The target is a cyclic nucleotide-binding protein from Flavobacteriaceae, possibly a single domain of it. The site spans several helices and neighbouring loops and strands, mixing charged and hydrophobic side chains.

Target sequence: MIGFINKFKEYKAMSPIIEKELLSKIKVLHKRKGDFLYRENQFPNSVYLITKGCLRTFYHKNGKEKNTMFIFENLIFGSTSSVFLELPSIDSAQFLEDSTIEYVYHPDLVALYNKYTEMETYRRKIAEEYCIFLEEKIRLTENTATDKYRIIVERFPHILQRVSLQDIANLLNISQETLSRIRANIRF

Starting nanobody: QVQLQESGGGLVQPGGSLRLSCAASGRVYPTYDRSWFRQAPGKEREFVAVALWSGVRTFYADSVQGRFTVSRDDAKNTVYLQMNSLKPEDTAVYYCAIQRQVGFLAAEAYWGQGTQVTVSS

Both chains are numbered sequentially, without an antibody numbering scheme. All structures and outcomes here are model predictions, untested by experiment.

In the first trial, with Q101R and G103A in the binder's CDR3, the complex was predicted to form more readily. Q101 had rested against target F72 and F156, while R101 lay against L75 and F156 and hydrogen-bonded to the R155 backbone. A103 settled onto target F133, which glycine had only grazed. Either could have helped, and both entered the baseline.

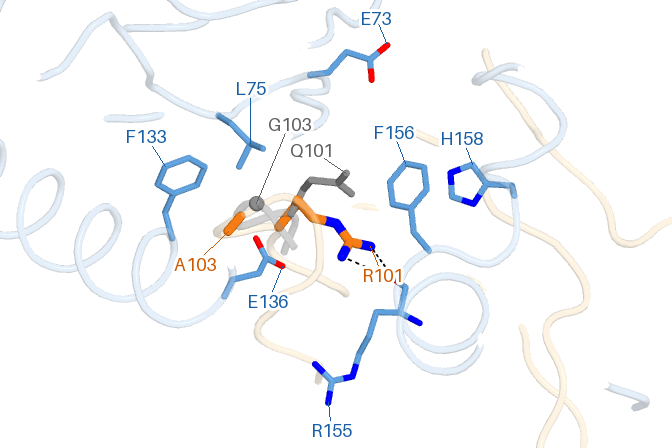
Q101R and G103A near target L75, F133, R155 and F156, with old side chains gray, new ones orange and target residues blue. Here and below, any dashes link polar atoms that lie close in one sampled model; the text follows the consensus of the predictions, so the two can differ.

The A103P/F104L variant was expected to bind less tightly than the baseline. P103 kept the contact with target F133. However, F104 had reached target M69, F70, F72, I152 and I159, whereas leucine met only F133 and K137, perhaps being too small to fill that hydrophobic pocket.

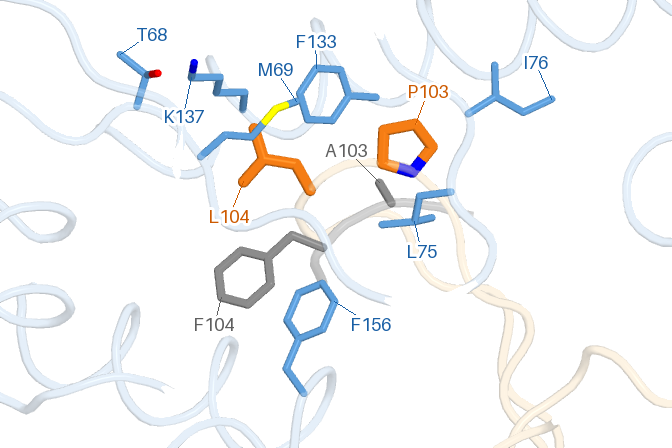
A103P and F104L near target M69, L75, F133 and K137.

Carrying L52R and F59Y in CDR2, the binder fell far below the baseline in predicted binding. L52 had skimmed target E73, H158 and R162, and F59 had lain against H158, Q161 and R162. The variant could not be placed reliably, which left the cause unclear.

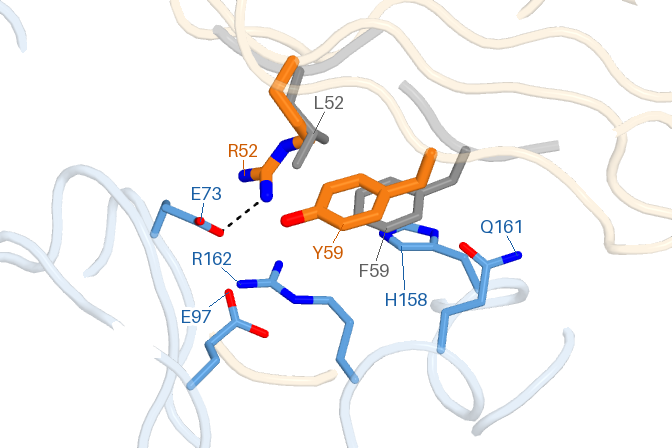
L52R and F59Y near target E73, H158, Q161 and R162.

With R101G and L105S, the complex was predicted to form much less readily. Neither new residue held a steady contact. R101's interactions vanished, as did L105's backbone hydrogen bond to target E136 and its packing against E136, L140, I152 and R155. Stripping two large side chains from CDR3 probably removed too much buried surface.

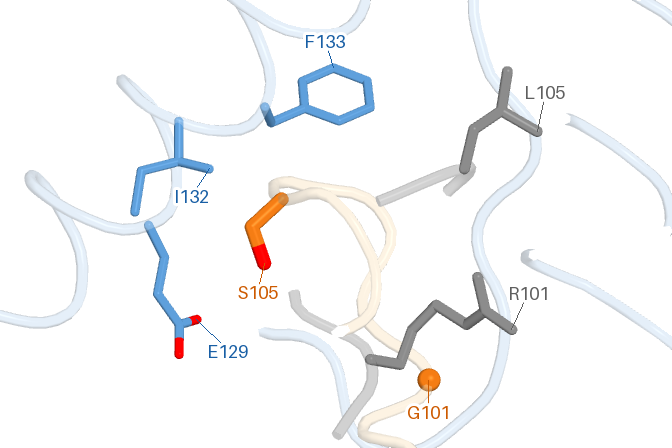
R101G and L105S near target E129, I132 and F133, with the old binder laid onto the new pose.

The Y29F/A106S variant was expected to bind more tightly. In CDR1, F29 lay against target K9 and E10 just as tyrosine had. In CDR3, S106 kept alanine's backbone hydrogen bond to target E136 and added another through its hydroxyl, a good partner for a carboxylate. That bond was a plausible but unisolated cause, and both substitutions were carried forward.

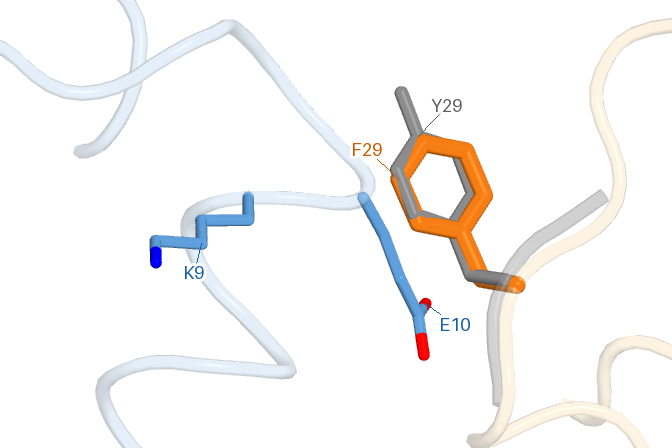
Y29F beside target K9 and E10.

A binder with V102I and A107P in CDR3 greatly underperformed the baseline in modelled binding. V102 had touched target E129 and I132, but isoleucine kept only E129. Position 107 had no steady contact before or after, though proline may have strained the loop. Binder F104 also lost target F70.

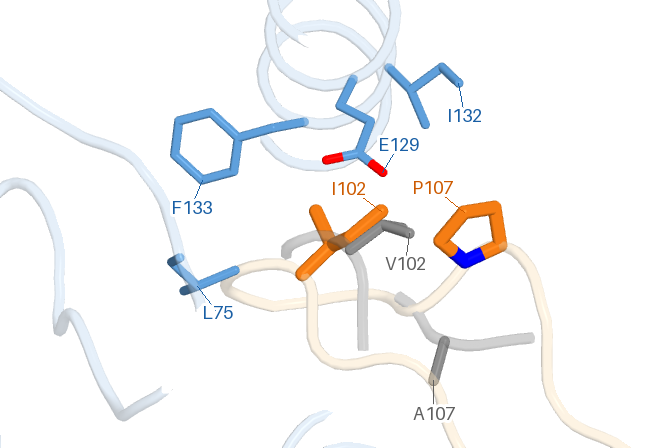
V102I and A107P near target E129, I132 and F133.

After R34M, W53G and Q99E, the complex was predicted to form more readily. W53 in CDR2 had leaned on target M1, N6 and T51, and glycine gave up those contacts. Position 34 in CDR1 and position 99 in CDR3 had no steady target contact in either form, so the contacts did not explain the gain. All three joined the baseline.

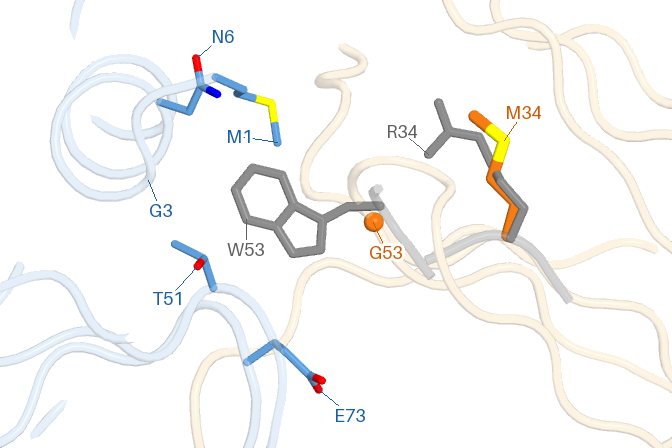
W53G and R34M, with target M1, N6 and T51.

The P30Y/L52T/G53L variant was expected to bind far less tightly. Y30 and L53 replaced residues with no steady contact, reaching target N6 and target I2, E73 and N74, respectively. T52 grazed only H158. Meanwhile, binder F29, T31 and Y32 lost their packing on target K9, N6 and E10, suggesting that the new contacts came at the expense of CDR1's fit.

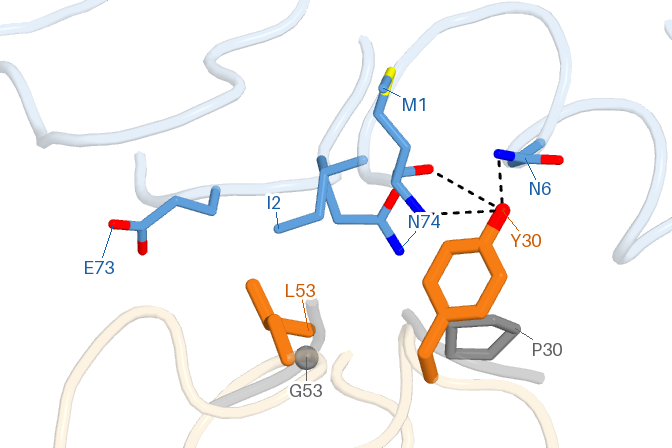
P30Y and G53L near target I2, N6, E73 and N74.

Carrying G53W, A107P and A109V, the binder fell well short of the baseline in predicted binding. The restored tryptophan met target N74, where glycine had no steady contact. P107 newly brushed target R155, position 109 stayed clear, and binder Y32 lost target E10. Bulk at 53 and proline at 107 had each accompanied an earlier setback, so both were suspects.

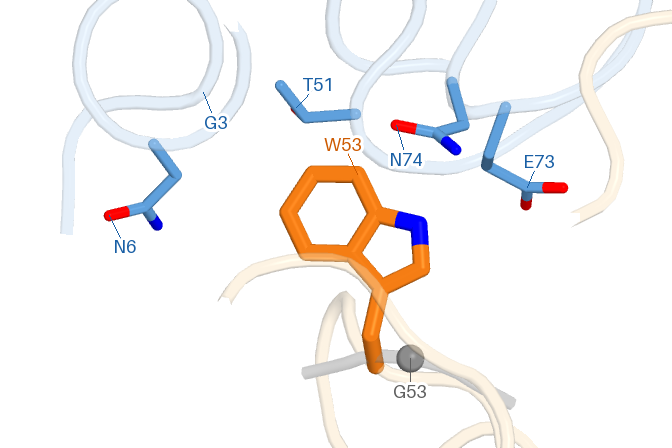
G53W near target N6, T51, E73 and N74.

With R57V and S106G, the complex was predicted to form less readily. R57 in CDR2 had formed salt bridges to target E73 and E97, despite the nearby positive R162, while valine merely touched K52. G106 kept only the backbone bond to target E136, and binder L105 lost its own. Both substitutions removed partners for acidic residues, which likely explained the drop.

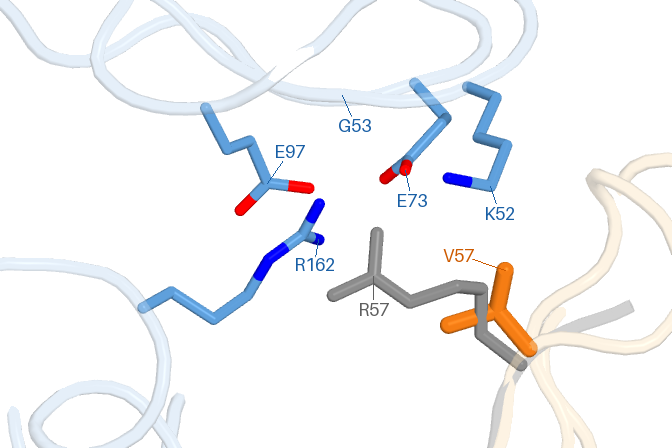
R57V near target K52, E73, E97 and R162.

The F29G/R101A/S106M variant was expected to bind much more weakly. G29 let go of target K9 and E10. R101's backbone had by now been hydrogen-bonding to target K7, whereas A101 sat against F156. M106 exchanged the E136 hydrogen bonds for contact with target E129 and F133. The whole pose shifted, so no single substitution could be blamed.

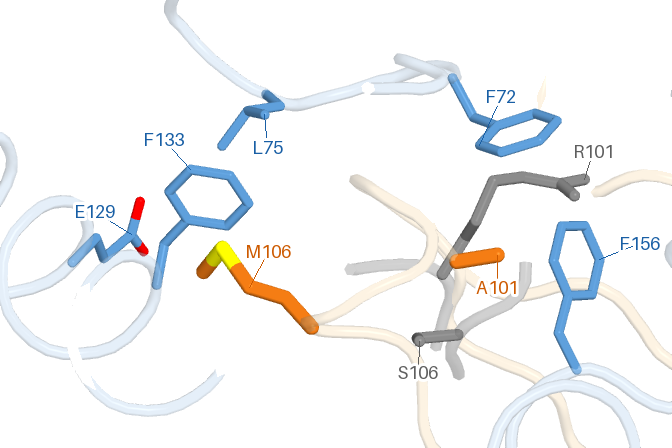
R101A and S106M near target E129, F133 and F156, with the old binder laid onto the new pose.

A binder with Y32N, V50L and F104W underperformed the baseline in modelled binding. N32 only brushed target E10, where tyrosine had packed, and L50 kept valine's contact with H158. W104 spread across target M69, F133, K137, L140, I152, F156 and L171 and hydrogen-bonded to E136 and the F70 backbone. Yet it lost phenylalanine's contacts with F72 and I159, and binder R100 lost its salt bridge to target E129. The larger ring may have displaced the loop.

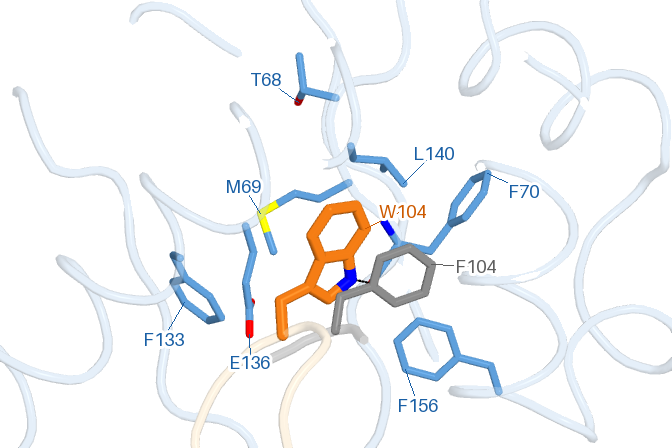
F104W among target M69, F70, F133, L140 and F156.

After R100M, R101W and A103N, the complex was predicted to form far less readily. R100 had formed salt bridges to target E10 and E129, R101 had bonded to K7, and A103 had rested on F133. No dependable pose emerged, though losing two positive charges near those glutamates was a reasonable suspect.

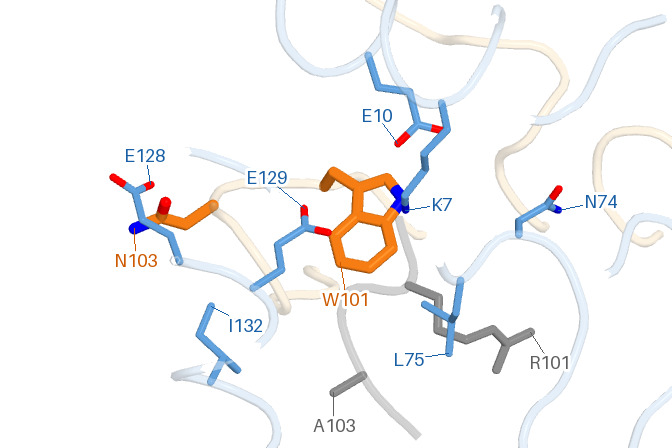
R101W and A103N near target K7, E10 and E129, with the variant laid onto the earlier design's pose.

The R27K/S54F/R100Y variant was expected to bind less tightly. K27 lost arginine's hydrogen bond to the target K9 backbone, while F54 kept serine's contact with M1 and added N6. Y100 hydrogen-bonded to target E129, but a neutral side chain could not replace the two salt bridges. CDR1 lost packing as well.

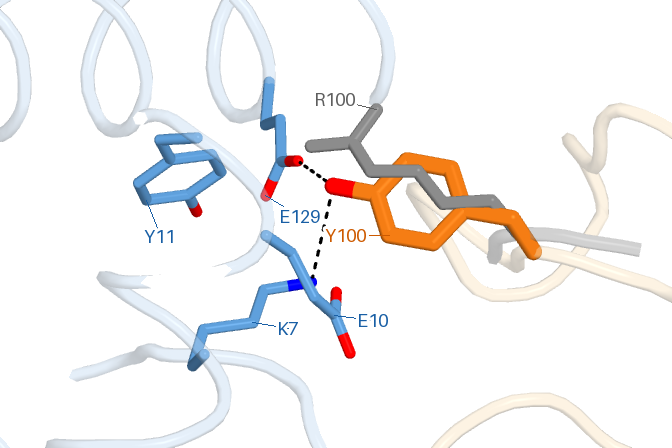
R100Y near target K7, E10 and E129.

Carrying F59N and A103V, the binder dropped far below the baseline in predicted binding, and no reliable pose was found. Asparagine removed the ring that had covered target H158, Q161 and R162, and branched valine may have crowded target F133, but both explanations remained guesses.

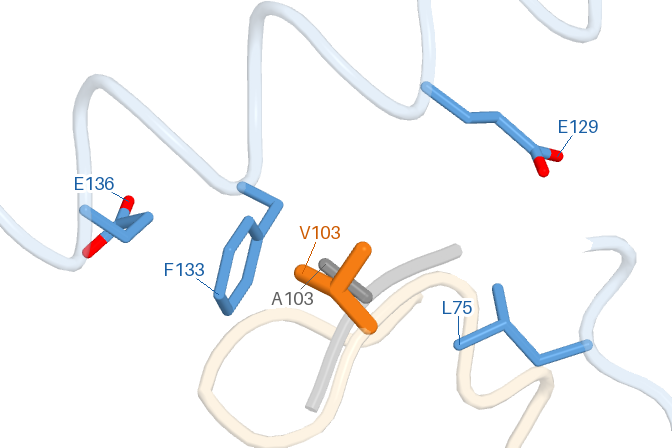
A103V near target L75, E129, F133 and E136.

The best design overall was therefore the baseline from the seventh trial, combining Y29F, R34M, W53G, Q99E, Q101R, G103A and A106S. It was predicted to bind far better than the start, with a confidently modelled interface.

Final sequence: QVQLQESGGGLVQPGGSLRLSCAASGRVFPTYDMSWFRQAPGKEREFVAVALGSGVRTFYADSVQGRFTVSRDDAKNTVYLQMNSLKPEDTAVYYCAIERRVAFLSAEAYWGQGTQVTVSS

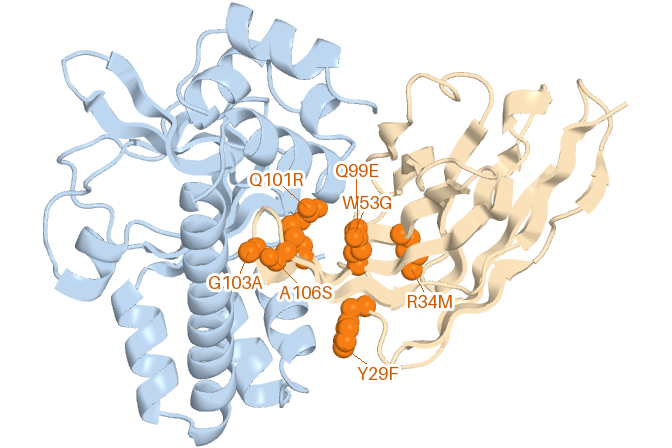
The final complex, with the target pale blue, the binder pale orange and side chains that differ from the start as orange spheres.

Since substitutions always came in groups, individual preferences are inferences. The predictions favor a hydrophobic CDR3 centre: binder F104 among target F70, F72, F156 and I159, L105 against L140 and I152, V102 against I132, and a small A103 on F133. Around it, they favor partners for the target's glutamates, namely R100 for E10 and E129, R57 for E73 and E97, and the S106 hydroxyl for E136. They also favor keeping R101, with aromatic F29 and Y32 by target E10 and F59 over H158, Q161 and R162. They argue against bulk at binder position 53, proline at 107, replacing L52, resizing F104, and trading salt bridges for extra packing.